Fitting a minibinder to a bacterial cupin

A tryptophan sits in a loop of this bacterial cupin domain-containing protein, offering a broad ring to lean on and a nitrogen that can donate a hydrogen bond. A histidine and two prolines follow it, and nearby strands add further aromatic and polar side chains.

The target sequence: MEQLVEVINLWADEEGVSHFRDIKIPLNAHPMGGALSEPLKTSGLWFRQTEENQDLGWHPAPRRQLVVTLSGGVAELTASDGEARLIHPGDIVLVEDTFGQGHKSKAFDGLPRNSIFIALED

The starting minibinder, 89 residues long: FNRRQAVRFFAGLLMASESEEEAKAAMRLLEKAGGPEMKELAEALLEIRRKYIEKGQPPDNAEEDADVDEVVRKAPNPRGIEAYMTLFV

Structure prediction before any mutation:
Amino acid sequence: MEQLVEVINLWADEEGVSHFRDIKIPLNAHPMGGALSEPLKTSGLWFRQTEENQDLGWHPAPRRQLVVTLSGGVAELTASDGEARLIHPGDIVLVEDTFGQGHKSKAFDGLPRNSIFIALED
Amino acid sequence: FNRRQAVRFFAGLLMASESEEEAKAAMRLLEKAGGPEMKELAEALLEIRRKYIEKGQPPDNAEEDADVDEVVRKAPNPRGIEAYMTLFV
Repeated sequence: MEQLVEVINLWADEEGVSHFRDIKIPLNAHPMGGALSEPLKTSGLWFRQTEENQDLGWHPAPRRQLVVTLSGGVAELTASDGEARLIHPGDIVLVEDTFGQGHKSKAFDGLPRNSIFIALED
Repeated sequence: FNRRQAVRFFAGLLMASESEEEAKAAMRLLEKAGGPEMKELAEALLEIRRKYIEKGQPPDNAEEDADVDEVVRKAPNPRGIEAYMTLFV
């Protein structure tokens, strides 16, 4: 079985329009068991609880970051190209649209969520 | 994170807003969360948005840097503004 982690990537093109794509993080089998990706450098990590009925209008990402949904409801992210994605507990989003129109985010089902936000370094 | 990064982020958020009413609503929410010292900052940020709406095109990098530097120099530095930017995806 190929070992990988699926990540939803939200990014901005040169015109400042955001798009979704799907990326796969390869995992290397470890001699002690299981598998690991290459390490990622991070600069900070926050636990975030999102309130019920959260609904934020257009905004760029504050920084390159991973958003890991742990539990709770379903988020809807809308890219400025018009595509929307539902983000469920267990999903990972790499958010990189740090300029341009950005994206919208809302509680698709009105429920609160628990997440981890991880700031990435180059 | 620093104050300049937060100012840049909120200026960008207001530029991304679809109308002045949406921009004002975003700033009222920030004022409510950050208290009365946010008001002068919010007004300065809204003026940046109005400038580029009147111009008919968004700022280039040099214009953005200059606007952000002016706000950082002249507007209040409300405590915890960096934390507010962190609430966003």

All structures and outcomes here were computed, and none came from an assay. Each round made two swaps in the template, the best design so far. Swapped residues belong to the binder, and the partners they touch belong to the target.

Round 1 tried R8Y+V89E. Arg8 had no stable partner, while Val89, at the binder's tail, touched Val95 and hydrogen-bonded to Gln65 through its backbone. In a word, the prediction was worse. The variant could not be placed reliably, perhaps because glutamate brought a charge into greasy surroundings, though either swap could have been responsible.

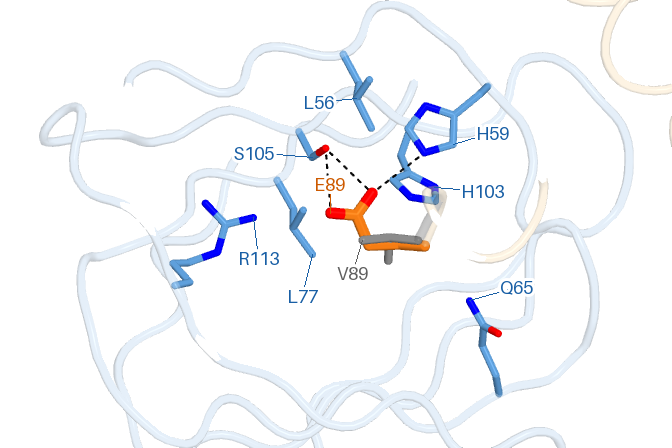
V89E near target His59, Gln65 and His103, with the old side chain gray, the new one orange and target residues blue. Each close-up shows one of several predicted models, with close polar atoms joined by dashes; the description keeps to bonds found in a majority of the models.

Round 2 made L13V+A16P in the first helix. Leu13 rested on His59, and Ala16 lay against Trp58 and Gln101, bonding to the latter through its backbone. Engagement was predicted to be severely impaired. No convincing complex emerged. Proline lacks the backbone hydrogen that helices rely on, and valine is shorter than leucine, so both were plausible culprits.

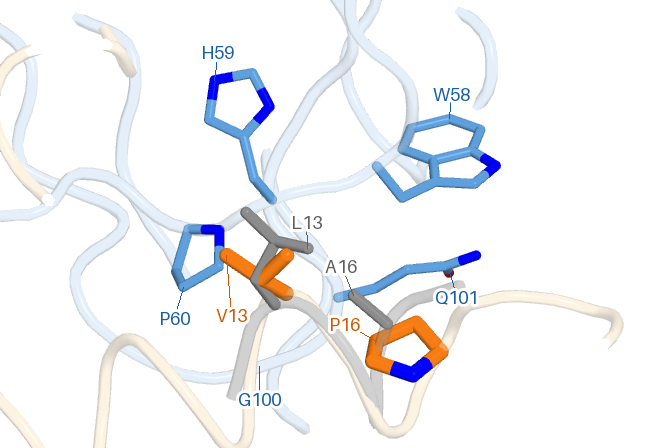
L13V+A16P beside target Trp58, His59 and Gln101.

Round 3 brought F1L+T86V. Phe1 touched Trp46, Arg63 and Ala119, while Thr86 met Trp46 and hydrogen-bonded to Arg63. Under these swaps, modelled binding was far worse. The binder found no dependable position. Losing the aromatic ring or threonine's hydroxyl may have loosened its hold on this patch.

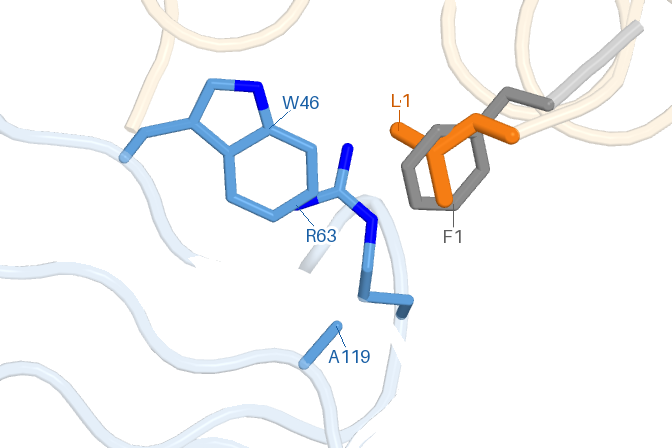
F1L among target Trp46, Arg63 and Ala119.

Round 4 tested E64M+T86N. Glu64 made no lasting contact, and Thr86 still met Trp46 and Arg63. The computed verdict was better, and this became the template. Asn86 kept both partners, its amide supplying the hydrogen bond, while Met64 stayed off the target. The binder's Val89 moved from target Val95 to Val67 and His103, bonding to that histidine through its backbone. This reseating may have helped.

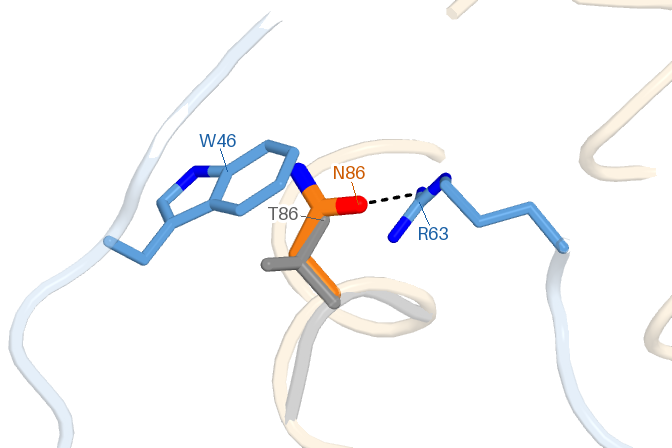
T86N with target Trp46 and Arg63.

Round 5 introduced G12I+A16W. Gly12 only grazed Pro60, and Ala16 sat against Trp58 and Gln101. Predicted engagement was roughly preserved, so the template stayed. Ile12 leaned on Pro60 and Trp16 on Gly100 and Gln101, but position 16 lost Trp58 and its backbone bond, and the binder's Phe1 left target Trp46. Gains and losses may have cancelled.

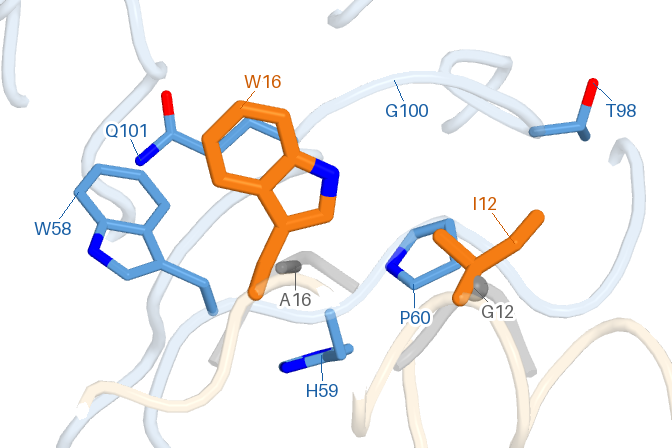
G12I+A16W near target Trp58, Pro60, Gly100 and Gln101.

Round 6 tried L13F+L87Q. Leu13 touched His59, and Leu87 lay along Arg48, bonding to it through the backbone. Computed binding was worse. Gln87 kept those contacts, Phe13 also reached Leu56 and Gly57, and the binder's Glu22 gained a salt bridge to target Lys104. However, binder Phe9 lost target Ala61 and binder Ala16 lost its bond to Gln101, suggesting that the larger ring nudged the helix aside.

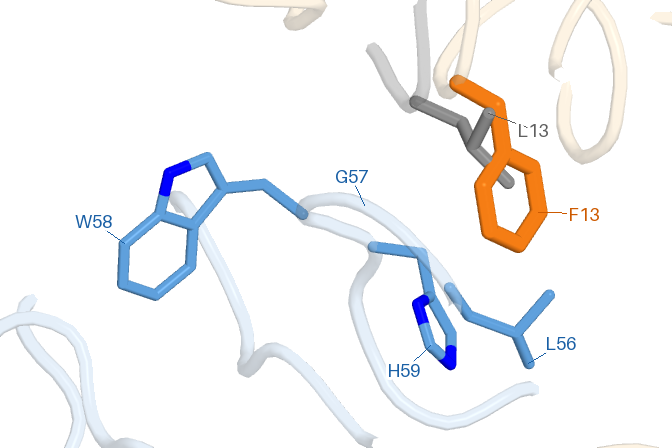
L13F near target Leu56, Gly57 and His59, with the old binder laid onto the new pose.

Round 7 made E18D+F88V. Glu18 touched and hydrogen-bonded to Trp58, while Phe88 nestled among Leu56, His59 and Pro62, its backbone bonded to Gln65. The prediction, in short, was far worse. Placement became uncertain. Both replacements were shorter and may have failed to reach their partners.

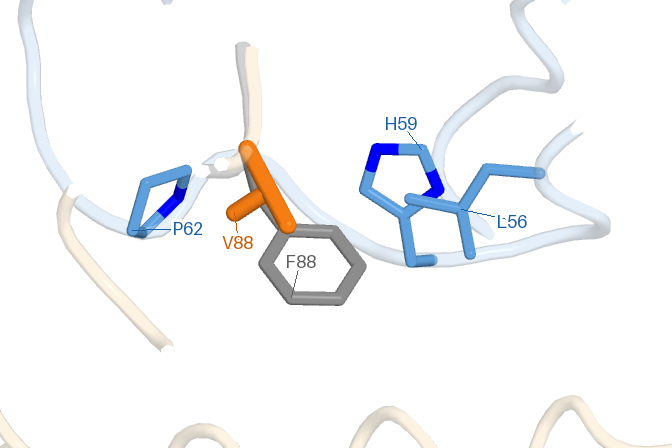
F88V among target Leu56, His59 and Pro62.

Round 8 combined A16W+M85D. Ala16 adjoined Trp58 and Gln101, and Met85 covered Pro62. With this pair, expected engagement was badly impaired. No trustworthy arrangement appeared. Since Trp16 had been tolerated alongside Ile12, suspicion fell on aspartate, a charged and stubby match for a nonpolar proline ring.

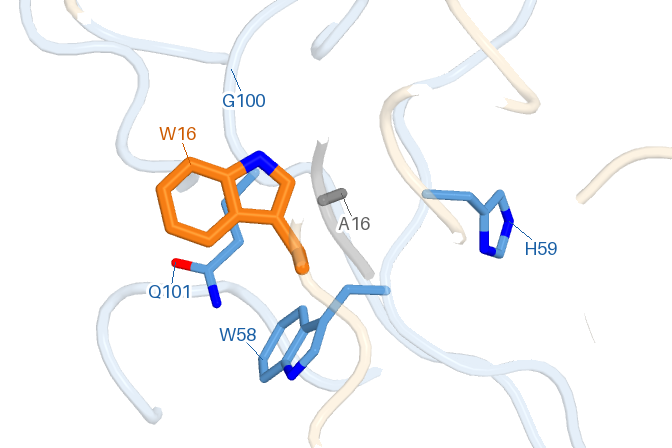
A16W beside target Trp58, Gly100 and Gln101.

Round 9 tested L13A+A16M, changing the leucine on His59 and the alanine on Trp58 and Gln101. Modelled binding was far worse, with no clear docking position. Trimming one side chain while lengthening its neighbour on the same helix face probably spoiled the fit to the target's loop.

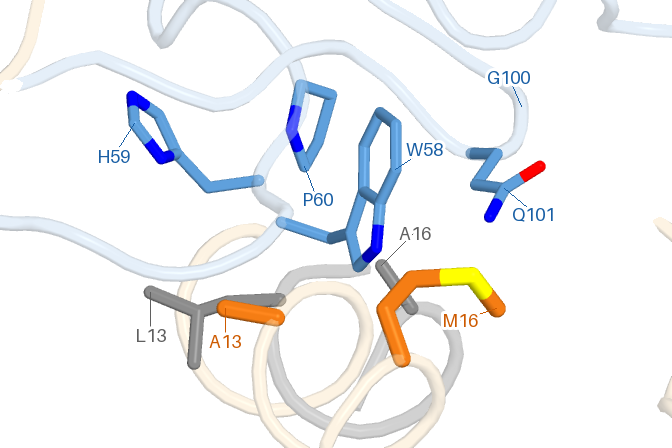
L13A+A16M against target Trp58, His59 and Gln101.

Round 10 tried G34V+N86T. Gly34 had no regular partner, and Asn86 met Trp46 and Arg63. Summed up in a word, the forecast was worse. Thr86 kept both partners, but binder Glu18 lost its bond to target Trp58, and binder Phe88 lost target Pro62 and Gln65. Together with round 4, this suggested a preference for asparagine, although neither round changed it alone.

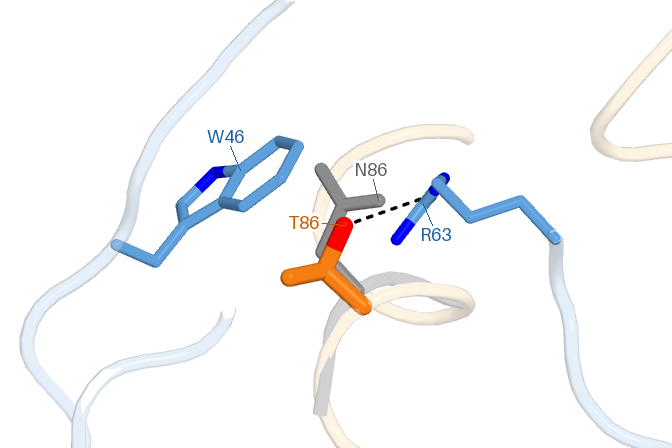
N86T with target Trp46 and Arg63.

Round 11 brought Q5D+E18F. Gln5 brushed Pro62 and Arg63, and Glu18 held Trp58 by packing and a hydrogen bond. Engagement was predicted to suffer greatly. The complex was too uncertain to read. Phenylalanine's side chain cannot replace that bond, and aspartate tends to weaken helices, so either may have contributed.

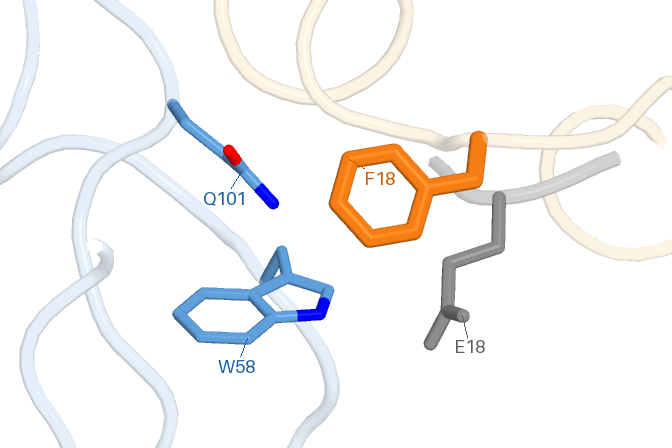
E18F near target Trp58 and Gln101.

Round 12 made A26Y+V89F. Ala26 had no steady partner, while Val89 touched Val67, His103 and Phe117. Predicted binding was better, and both swaps entered the template. Tyr26 reached Leu56. Phe89 lay against Val67, Leu77 and Phe117, with backbone bonds to His59 and His103. The added nonpolar contact apparently outweighed losses elsewhere, including binder Glu18's bond to target Trp58, but neither ring could be credited alone.

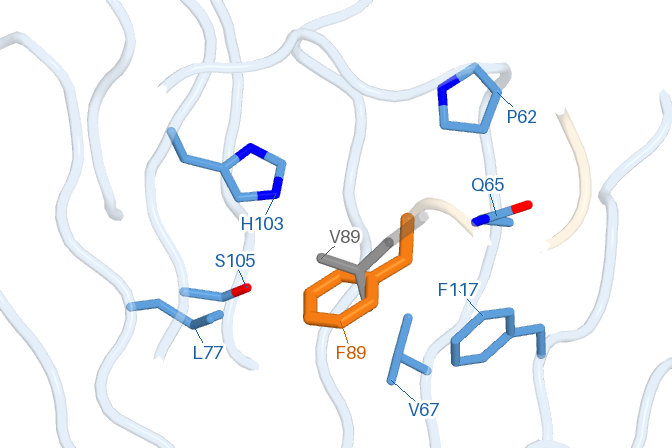
V89F among target Val67, Leu77, His103 and Phe117.

Round 13 tested F10L+F89L. Phe10 made no consistent contact, and Phe89 occupied the pocket lined by Val67, Leu77 and Phe117. The computed verdict was far worse. Leu89 kept the backbone bonds but missed Leu77, and the binder's Phe88 lost target Pro62 and Gln65. Leu10 remained off the target, though it might have disturbed the binder's own packing.

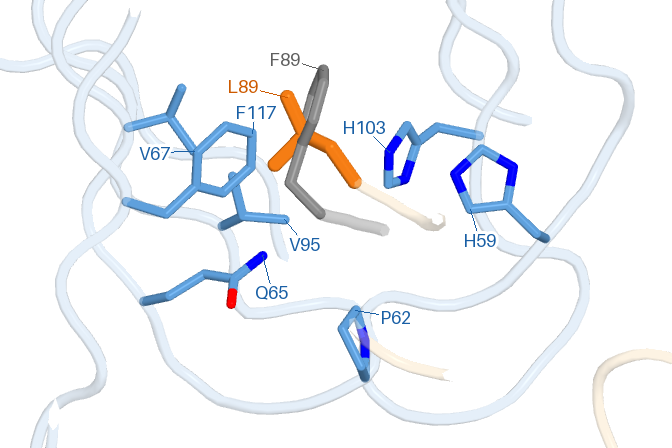
F89L near target His59, Val67, His103 and Phe117.

Round 14 tried Q5E+F89L. Gln5 skimmed Pro62 and Arg63, and Phe89 sat in the same pocket. Expected engagement was sharply impaired. Glu5 held no stable contact, while Leu89 lay on Pro62 and Phe117 with a backbone bond to Arg48. The binder's Phe88 again lost target Pro62 and Gln65, hinting that leucine unsettled the tail.

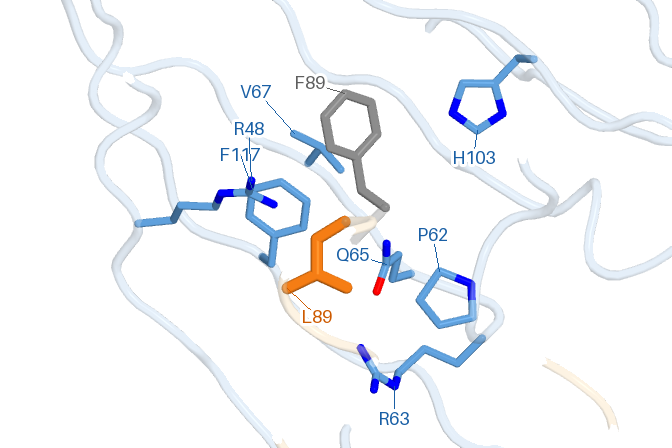
F89L near target Arg48, Pro62 and Phe117.

Round 15 introduced A16S+L87E. Ala16 touched Trp58 and bonded to Gln101, and Leu87 lay along Arg48. Under this pair, modelled binding was far worse. No reliable complex formed. Glutamate might seem a natural partner for arginine, but both swaps made nonpolar side chains polar, which may have cost useful packing.

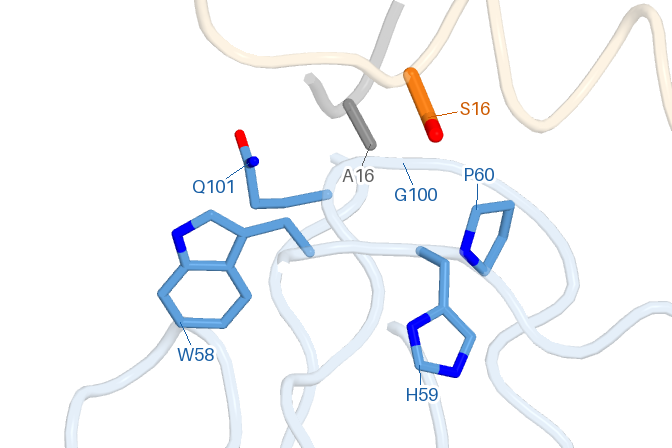
A16S near target Trp58 and Gln101, with the variant laid onto the earlier design's pose.

Round 16 made E18Q+P59L. Glu18 rested on Trp58, and the binder's Pro59 sat in a loop without a regular partner. Put briefly, the prediction was far worse. The binder's position was unresolved. Losing the charge or the proline's stiffness could have mattered, but the contacts did not say which.

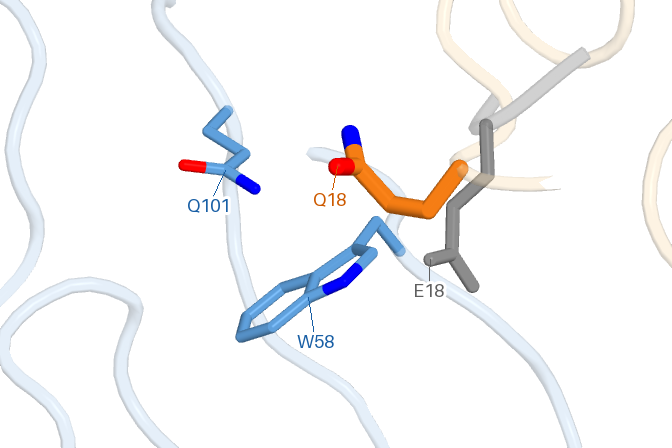
E18Q beside target Trp58 and Gln101.

Round 17 tested S17P+F89V. Ser17 grazed Trp58, and Phe89 touched Val67, Leu77 and Phe117, with backbone bonds to His59 and His103. Predicted engagement was enhanced, making this the template. Pro17 still only grazed Trp58, and Val89 kept just Val67, but binder Gln5 gained a hydrogen bond to target Arg63 and binder Leu13 reached target Pro60. Proline may have steadied the loop after the first helix. Evidently position 89 did not require a ring.

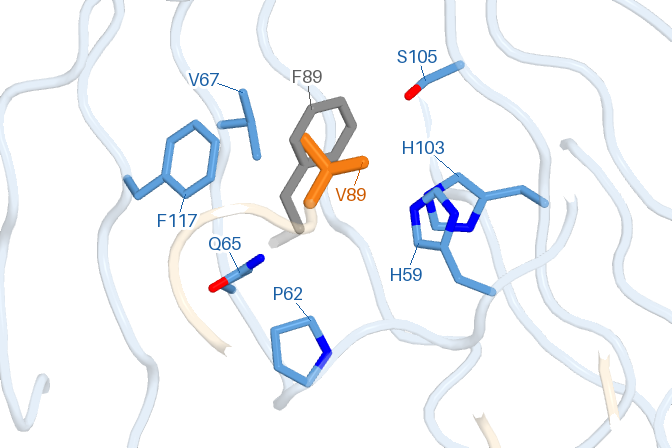
F89V among target His59, Val67, His103 and Phe117.

Round 18 tried E18W+F88E. Glu18 leaned on Trp58, and Phe88 on Leu56, His59 and Pro62. Computed binding was far worse, and no credible placement remained. A carboxylate probably suited that largely nonpolar patch poorly, and the new tryptophan may have crowded the target's own.

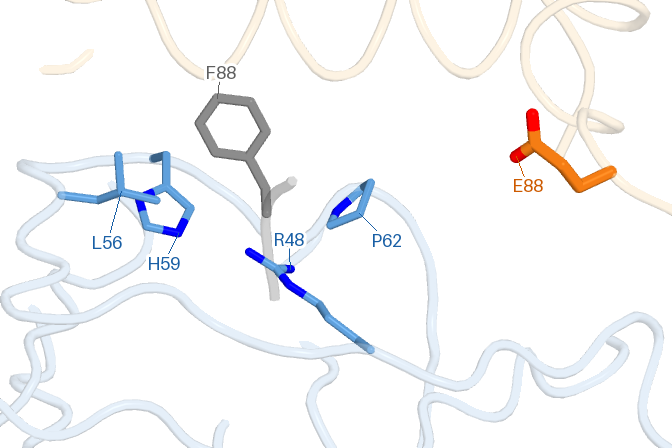
F88E near target Leu56, His59 and Pro62, with the variant laid onto the earlier design's pose.

Round 19 brought F9W+D65R. Phe9 lay across Pro60, Ala61 and Pro62, while Asp65 had no lasting contact. The one-word prediction was better, and both swaps were kept. Trp9 still covered the prolines and added hydrogen bonding to the backbone of Pro60 and Ala61, while Arg65 stayed off the target. Binder Gln5 moved from target Arg63 to Thr98, and binder Arg8 met target Phe99. Tryptophan's ring nitrogen offered a likely explanation, though an indirect effect of Arg65 remained possible.

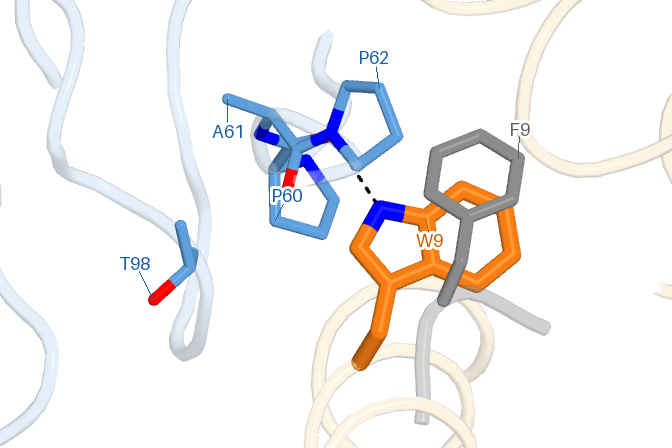
F9W beside target Pro60, Ala61, Pro62 and Thr98.

That design was the best overall, carrying F9W+S17P+A26Y+E64M+D65R+T86N. Its predicted binding was far better than the starting design's, and its interface was modelled with confidence.

The final sequence: FNRRQAVRWFAGLLMAPESEEEAKAYMRLLEKAGGPEMKELAEALLEIRRKYIEKGQPPDNAEMRADVDEVVRKAPNPRGIEAYMNLFV

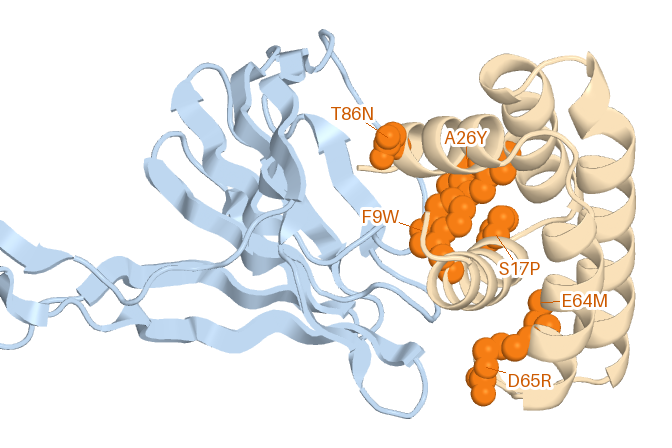
The final complex, with the target pale blue, the binder pale orange and side chains that differ from the start as orange spheres.

The predictions favored a binder that covered the target's loop from Gly57 to Arg63 with nonpolar surface and well-placed hydrogen bonds. On the binder, that meant rings able to bond to the target's backbone: Trp9 at Pro60 and Ala61, and Tyr26, which ended up bonded to Gly57 and Trp58. It also meant a medium-sized Leu13 on His59 and Pro60, with a small Ala16 and an acidic Glu18 beside Trp58. Toward the binder's tail, they favored nonpolar Met85 on target Pro62, polar Asn86 at Arg63, aromatic Phe88 on His59, and valine or phenylalanine at position 89 near Phe117.

They disfavored acidic side chains at binder positions 5, 85, 87, 88 and 89, leucine at 89, resizing Leu13, and every replacement tried for Glu18. Because the swaps always came in pairs, these preferences remain inferences, strongest where several rounds agreed.